# Editing a nanobody against a Dps-family protein

The target is a DNA-binding ferritin-like protein (Dps family) from Micromonosporaceae.

Target sequence, possibly a single domain: MGIQDIVEGKKQWRAHVARVKALPPDYQIVYKEMQKYLFKVGPIDLADGRLLPEIVDFFEEGVASGKGVLELIGKDVAAFCDDLIKDTRTYADVYQESISANPGTAEK

Starting nanobody, numbered sequentially along the chain: EVQLVESGGGVVQPGGSLRLSCVASRISIRLSEIAWYRQTPGNQRDWLATIKGPGTTDYADSVKGRFTVSRDNAKNTVYLQMNSLRPEDTALYYCRDKRLDYWGQGTLVTVSS

A model of the two together, with the target as the first chain:
């Protein structure tokens, strides 16, 4: 990973943050709660860099449709996140599967 | 904007099967709640089935056991598998994004002997 890749990653993240900041205040509050929750849970979808932009894509369409954020996703933000990632493994799940498949390799 | 495009309708004999598709644009369907409806001439649209983010499904009593809704997130597509079709299933079938309130244009299913 070179210096250009680090600079490009920072530019992409700044562009993403700018999209979030352009959302109405109610959407921004919920997005931050979702981001905090998803980072805590650690779905492997975060690693591919697509989950958070997909959420913003959806929120932008909700704004365009004239909806408030809780009208769009419901009042229980954690439940929405759980539904969103239910068929996705977490980093902990991947590690546990590795240990279960190769129990003799858990310690080195 | 967001588009929902249904396909897979056609003419089938009673007892036959069809699989309808609903392809979404501009959003990932795993973020939304997609439902199927149908409409006959002169009547309101009837709700048939809903699929939510984790694959949770719900069905109208009139189609339980015969229709199955499913989702392929990689193809951004929701399916309606219709089995044991009857003449009263003849209708225009719509998919709807219930969170965003978008409707597709519909696909026609005709069940006739």
């Amino acid at each position: 990973m070179g210096i250009q890749d680090i600079v490009e990653g920072k530019k992409q993240w700044r562009a993403h943050v700018a999209r979030v900041k352009a959302l109405p205040p109610d959407y921004q509050i919920v997005y931050k709660e979702m981001q905090k929750y998803l980072f805590k849970v650690g779905p492997i979808d975060l690693a591919d860099g697509r989950l958070l932009p997909e959420i913003v894509d959806f929120f932008e369409e909700g704004v365009a449709s004239g909806k408030g954020v809780l009208e769009l996703i419901g009042k229980d933000v954690a439940a929405f996140c759980d539904d969103l990632i239910k068929d996705t493994r977490t980093y902990a799940d991947v590690y546990q599967e590795s240990i279960s498949a190769n129990p003799g390799t858990a310690e080195k | 904007e967001v588009q929902l495009v249904e396909s897979g309708g056609g003419v089938v004999q009673p007892g036959g099967s069809l699989r309808l598709s609903c392809v979404a644009s501009r959003i990932s369907i795993r973020l939304s709640e997609i439902a199927w409806y149908r409409q006959t001439p002169g009547n309101q649209r009837d709700w048939l089935a809903t699929i939510k983010g984790p694959g949770t499904t719900d069905y109208a009593d009139s189609v339980k056991g015969r229709f199955t809704v499913s989702r392929d997130n990689a193809k951004n597509t929701v399916y309606l598998q219709m089995n044991s079709l009857r003449p009263e299933d003849t209708a225009l079938y719509y998919c709807r994004d219930k969170r965003l309130d978008y409707w597709g244009q519909g696909t026609l299913v005709t069940v006739s002997s």

All structures and outcomes here are computed, so every change in binding is a prediction rather than a measurement.

1. What happens when the starting nanobody takes L31F in CDR1 and R99N in CDR3? Prediction: The pair is tolerated without a gain, and the start remains the working design. Phe31 keeps the leucine's target partners (Glu54, Ile55, Phe58, Phe80 and Leu84) and adds Leu51. Asn99 loses the arginine's contacts with target Ile73 and Phe80, while binder Ser28 and Arg30 lose their polar links to target Glu54. The edits may each be neutral, or they may offset each other.

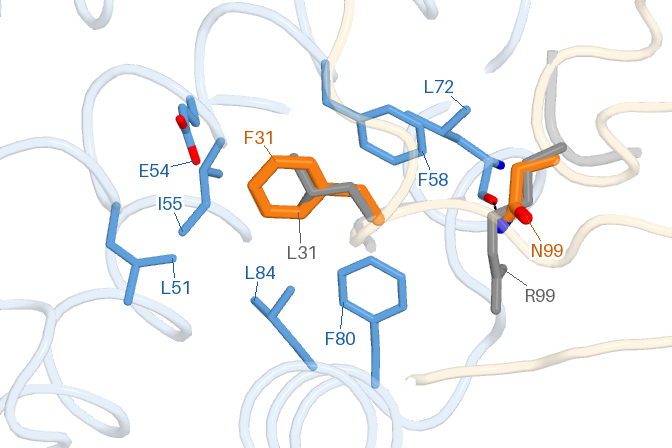
L31F and R99N near target Leu51, Phe58 and Phe80, with old side chains in gray, new ones in orange and target residues in blue. These views use one predicted model apiece and draw its polar contacts as dashes; a bond that most other predictions lack is treated as absent in the text.

2. How does a design with P54I in CDR2 and R99H fare? Prediction: It is expected to be a much weaker binder. In the working design, Pro54 rests against target Asp83 and Lys86, and Arg99 hydrogen-bonds to the backbone of target Leu72 and Ile73. The variant cannot be placed reliably on the target, so its contacts offer no explanation and neither edit can be singled out.

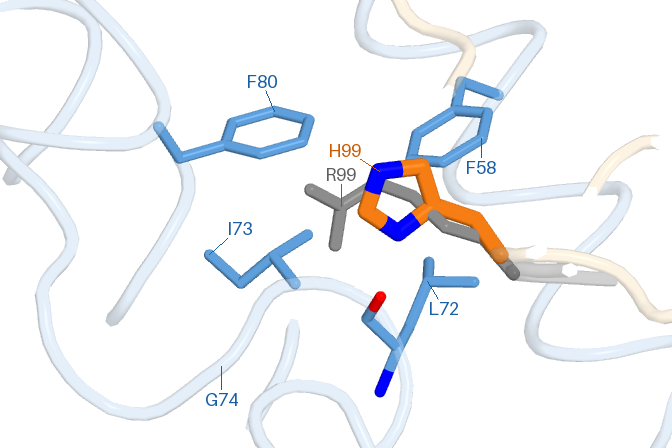
R99H beside target Phe58, Leu72, Ile73 and Phe80.

3. What do the adjacent CDR1 edits R30F and L31I do? Prediction: They bring a large predicted loss, with no dependable bound arrangement. Binder Arg30 normally forms salt bridges with target Asp45 and Glu54, which phenylalanine cannot do. Losing that charge is a plausible cause, although the altered branching at binder position 31 may contribute.

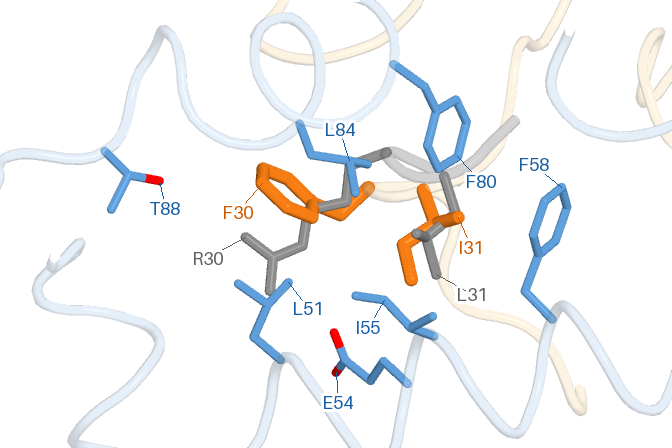
R30F and L31I with target Glu54, Ile55, Phe58 and Leu84.

4. What is the effect of R99N alone? Prediction: Binding is expected to stay about the same, and the edit is not kept. The shorter Asn99 gives up target Ile73 and Phe80 but still touches Phe58 and hydrogen-bonds to the Leu72 backbone. This suggests that arginine's length and charge are dispensable here.

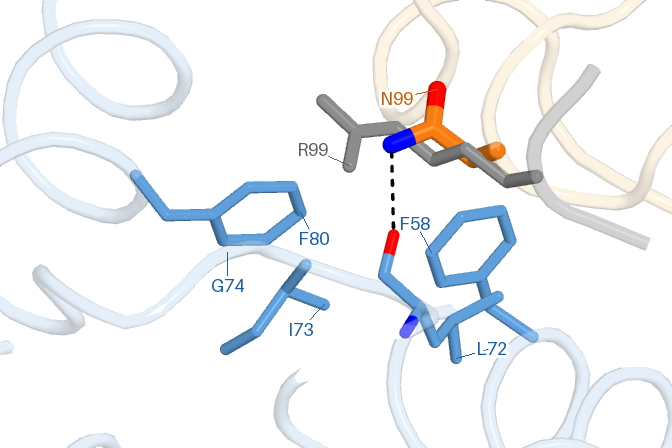
R99N among target Phe58, Leu72, Ile73 and Phe80.

5. How does L31W, combined with G53D in CDR2, compare with the working design? Prediction: It underperforms badly in silico, and no trustworthy complex emerges. Tryptophan may be too bulky for the largely hydrophobic patch that binder Leu31 occupies. Alternatively, since binder Gly53 grazes target Asp83, an aspartate there may be repelled. This design cannot separate the two possibilities.

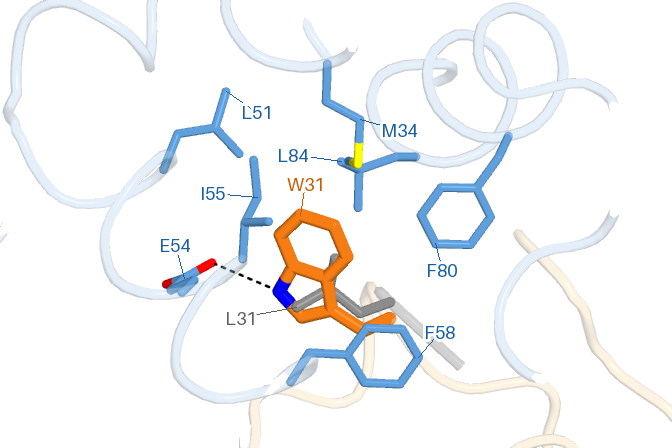
L31W with target Met34, Leu51, Ile55, Phe58 and Phe80.

6. What follows from S32R in CDR1? Prediction: The edit is expected to hurt. Binder Ser32 lies against target Phe58, and a long, charged side chain may be hard to accommodate there. That reading is tentative, because the variant's position on the target is too uncertain to reveal its contacts.

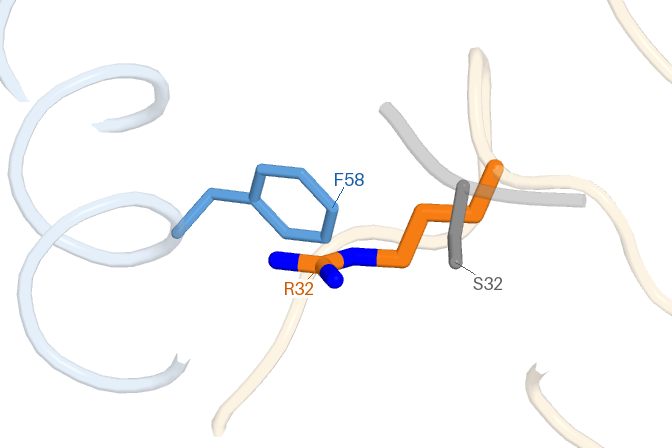
S32R beside target Phe58, with the variant laid onto the earlier design's pose.

7. What happens with S32L and P54G together? Prediction: The pair is predicted to be advantageous, and both edits enter the working design. Leu32 meets target Phe58 as serine did, but offers more nonpolar surface. Gly54 trades proline's packing against target Asp83 and Lys86 for a hydrogen bond between its own backbone and that of Asp83. Binder Ile27 also reaches target Asp57, although Ser28 loses its hydrogen bond to target Glu54. Better cover of Phe58, a more flexible CDR2, or both could explain the gain.

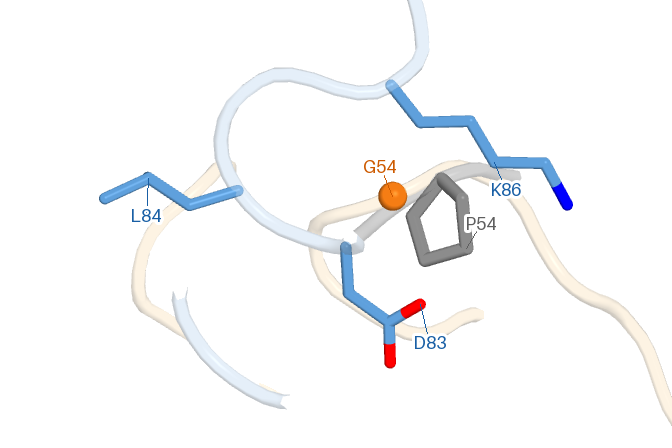
P54G next to target Asp83, Leu84 and Lys86.

8. How does the working design respond to L100H in CDR3? Prediction: The edit is tolerated, with no advantage, so leucine stays. His100 preserves the packing against target Phe58, Glu61 and Leu72 and adds a hydrogen bond to the Phe58 backbone. Meanwhile, binder Arg99 loses its bond to the backbone of target Ile73. The new bond may only repay the cost of burying a more polar ring.

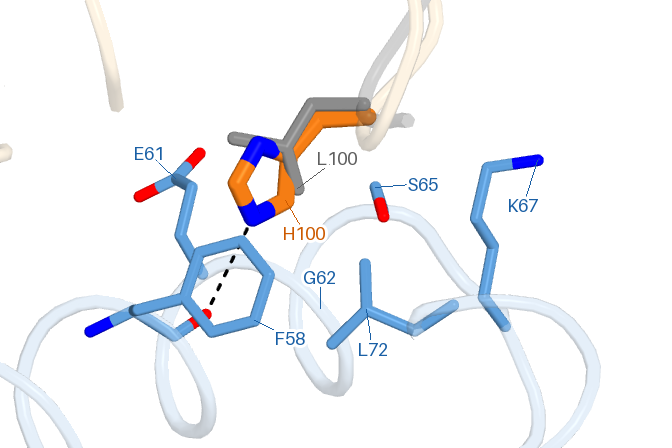
L100H with target Phe58, Glu61, Ser65 and Leu72.

9. What does R99N do now that the binder carries Leu32 and Gly54? Prediction: Again it is expected to make little difference, and arginine is retained. Asn99 holds on to target Phe58 and the Leu72 backbone while releasing Phe80 and Ile73, and CDR2 gains contact with target Asp83. The repeated result supports the idea that the retained contacts are sufficient at this position.

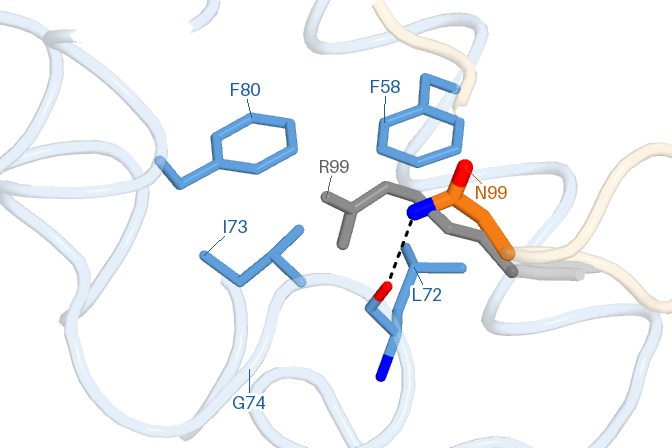
R99N shown against target Phe58, Leu72, Ile73 and Phe80.

10. What comes of S28F in CDR1 with T56F in CDR2? Prediction: This design is expected to be a weaker binder. Phe28 leans on target Glu54, which serine only brushed. Phe56, however, forfeits threonine's hydrogen bond to target Lys86 and finds no lasting partner. The missing bond is a plausible cause, but neither edit is tested alone.

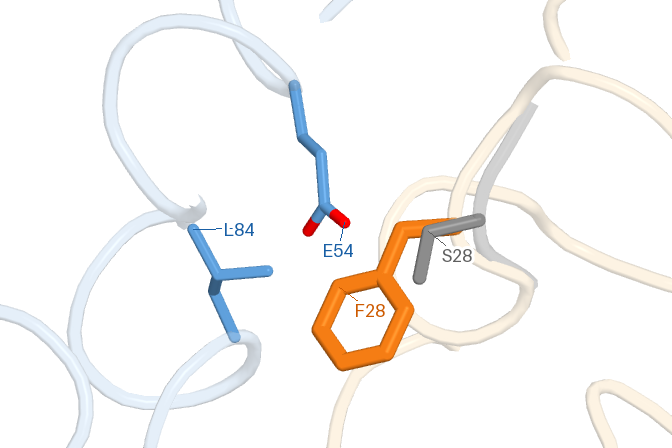
S28F near target Glu54 and Leu84.

11. How does L100I, an exchange of isomers, turn out? Prediction: It comes out about level in silico and is not adopted. Ile100 still contacts target Phe58 and Glu61 but no longer reaches Leu72, and binder Arg99 loses its hydrogen bond to target Ile73. Neither lost contact appears essential.

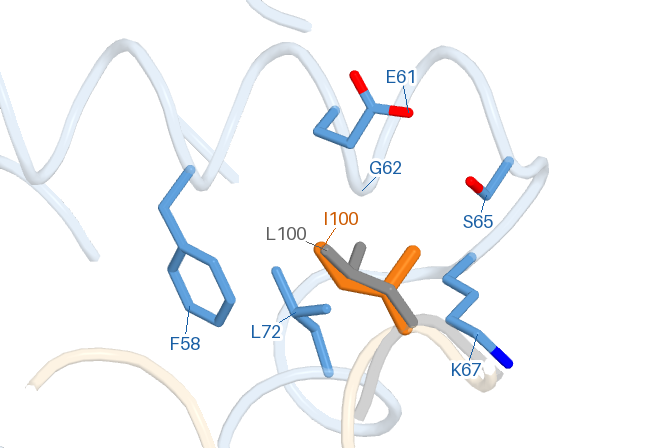
L100I beside target Phe58, Glu61 and Leu72.

12. What is the result of L32F with G54H? Prediction: The combination is predicted to be damaging. Phe32 stays against target Phe58. His54 replaces glycine's backbone-to-backbone link with another hydrogen bond to target Asp83, and lies against Asp83 and Lys86. Binder Arg99 loses its bond to target Ile73, but that also happens in tolerated designs. The contacts do not clearly explain the loss.

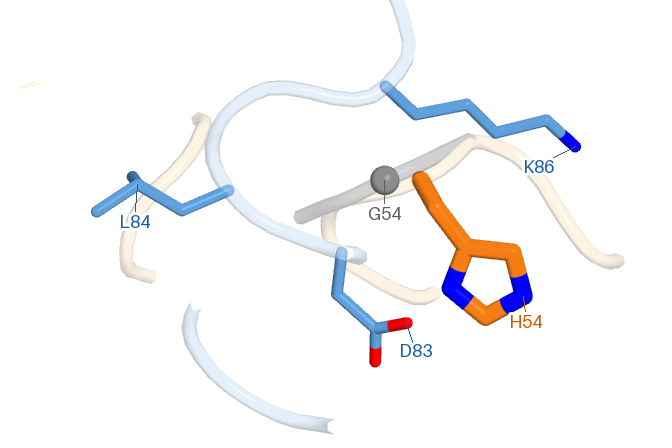
G54H with target Asp83, Leu84 and Lys86.

13. What does G53S change in CDR2? Prediction: Neither a gain nor a loss is expected, so glycine remains. Gly53 only skims target Asp83 and Leu84, and Ser53 is similarly marginal against Phe80 and Asp83. A small, neutral side chain seems to fit without adding anything useful.

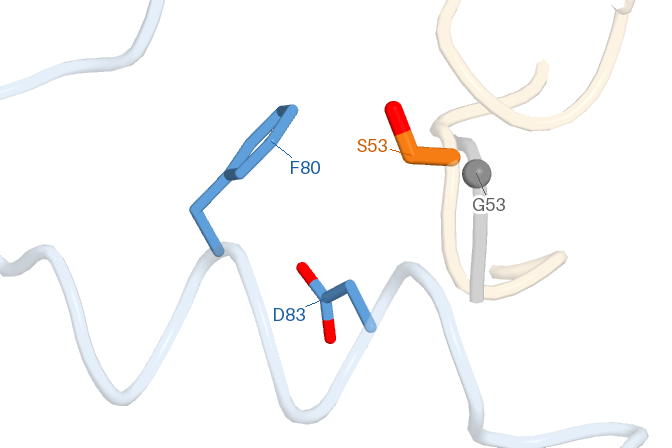
G53S near target Phe80 and Asp83.

14. How does S28A affect the working design? Prediction: It is predicted to be tolerated but no better, and is left out. Ala28 makes fuller contact with target Glu54 than serine does. The serine no longer hydrogen-bonds to that residue in the working design, which may be why its hydroxyl is not missed.

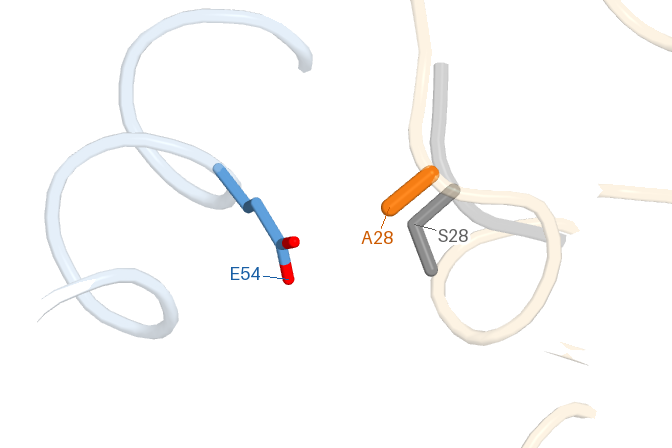
S28A beside target Glu54.

15. What happens when CDR3 takes both L100V and Y102L? Prediction: The design underperforms in silico. Binder Tyr102 hydrogen-bonds to target Glu61 and Ser65, whereas Leu102 has no hydroxyl and makes no persistent contact. The smaller Val100 loses target Leu72, though its backbone bonds to Ser65. Since L100I loses Leu72 without penalty, removing the tyrosine is the likelier cause, but it is not isolated.

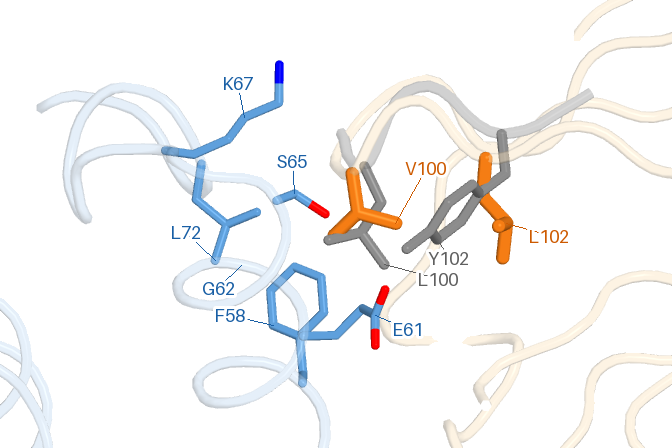
L100V and Y102L with target Phe58, Glu61, Ser65 and Leu72.

16. How does the binder fare with R30V and R99V? Prediction: The edits are expected to hurt greatly. Val30 still touches target Leu84 but cannot form the salt bridges to Asp45 and Glu54. Val99 sits against target Phe58 and Leu72 without arginine's hydrogen bonds to the target backbone. Asparagine's showing at binder position 99 suggests that charge matters more at 30, although the lost bond to target Leu72 may also count.

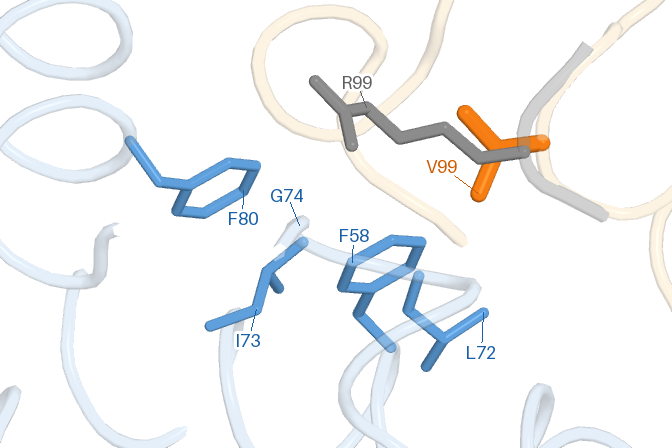
R99V among target Phe58, Leu72, Ile73 and Phe80.

17. What does L31I do by itself? Prediction: It produces a predicted loss. Ile31 retains target Ile55, Phe58, Phe80 and Leu84 but loses Glu54, which binder Ser28 now engages. Because the two side chains are similar in size and hydrophobicity, shape is the likely issue: branching next to the backbone may fit this patch less well.

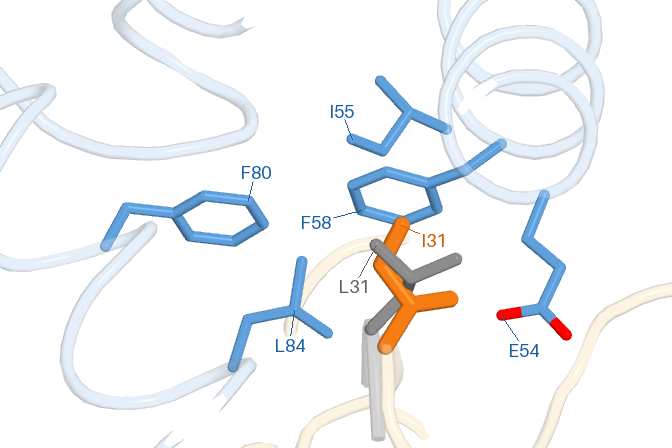
L31I with target Glu54, Ile55, Phe58, Phe80 and Leu84.

18. What is the effect of G53E together with G54D? Prediction: A far weaker binder is expected. Glu53 makes only glancing contact with target Phe80 and Asp83. Asp54 gains a salt bridge to target Lys86, but loses glycine's backbone bond and brings its negative charge close to Asp83. Repulsion, perhaps with reduced loop flexibility, probably outweighs the new bridge.

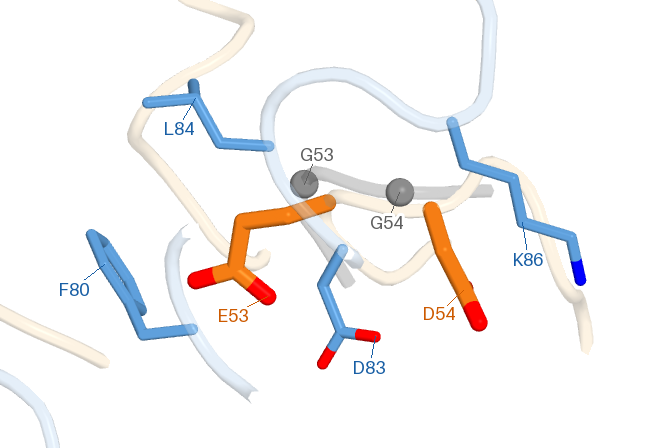
G53E and G54D near target Phe80, Asp83, Leu84 and Lys86.

19. How does L31F perform on its own? Prediction: It outperforms the working design in silico and is carried forward. Phe31 meets the same target residues as leucine (Glu54, Ile55, Phe58, Phe80 and Leu84), so new partners do not explain the gain. A flat aromatic ring may fill the space beside the target's phenylalanines more snugly. The same edit brings no net gain in design 1, where it accompanies R99N and lacks S32L and P54G, so its benefit may depend on context.

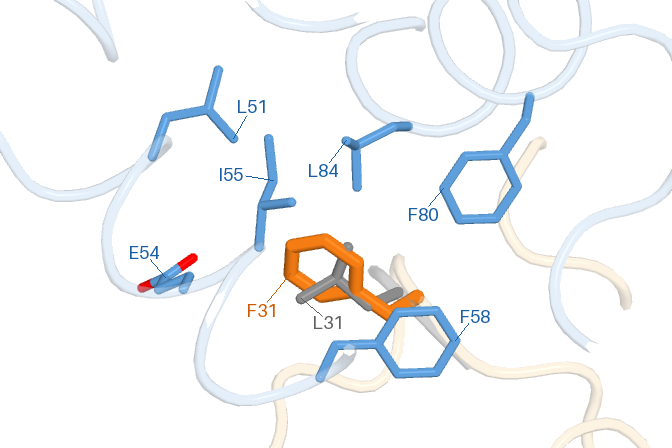
L31F among target Ile55, Phe58, Phe80 and Leu84.

The best design overall carries L31F, S32L and P54G. Its interface is modelled with confidence, and it is expected to be a much stronger binder than the start.

Final sequence: EVQLVESGGGVVQPGGSLRLSCVASRISIRFLEIAWYRQTPGNQRDWLATIKGGGTTDYADSVKGRFTVSRDNAKNTVYLQMNSLRPEDTALYYCRDKRLDYWGQGTLVTVSS

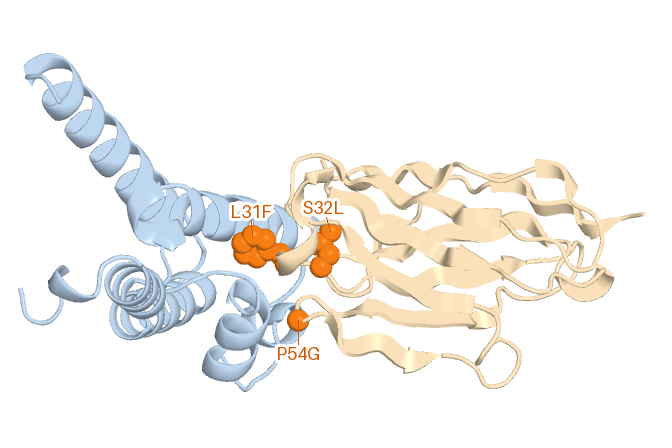
The whole final complex, with the target in pale blue, the binder in pale orange and the side chains that differ from the start as orange spheres.

The predictions favor a binder that covers the hydrophobic surface around target Phe58, Ile55, Phe80 and Leu84. Binder position 31 is central, and there phenylalanine does better than leucine, and leucine better than isoleucine. Binder Ile27, Leu32 and Leu100 add packing around target Phe58, with histidine or isoleucine also accepted at 100. Leu32 and Gly54 are favored as a pair, and in the final model the glycine's backbone hydrogen-bonds to target Lys86.

Around this core, the predictions favor complementary polar groups: binder Arg30 facing target Asp45 and Glu54, and binder Tyr102 hydrogen-bonding to target Glu61 and Ser65, though the evidence for both comes from paired edits. Position 99 accepts arginine or asparagine, either of which bonds to the backbone of target Leu72. Salt bridges from binder Arg71 to target Asp87 and from binder Asp101 to target Lys67 are modelled but untested.

On the binder, the predictions argue against isoleucine at 31 and arginine at 32. With less certainty about the individual edits, they also disfavor acidic residues at 53 and 54 near target Asp83, tryptophan at 31, Phe32 combined with His54, and nonpolar replacements for Arg30, Thr56, Arg99 or Tyr102.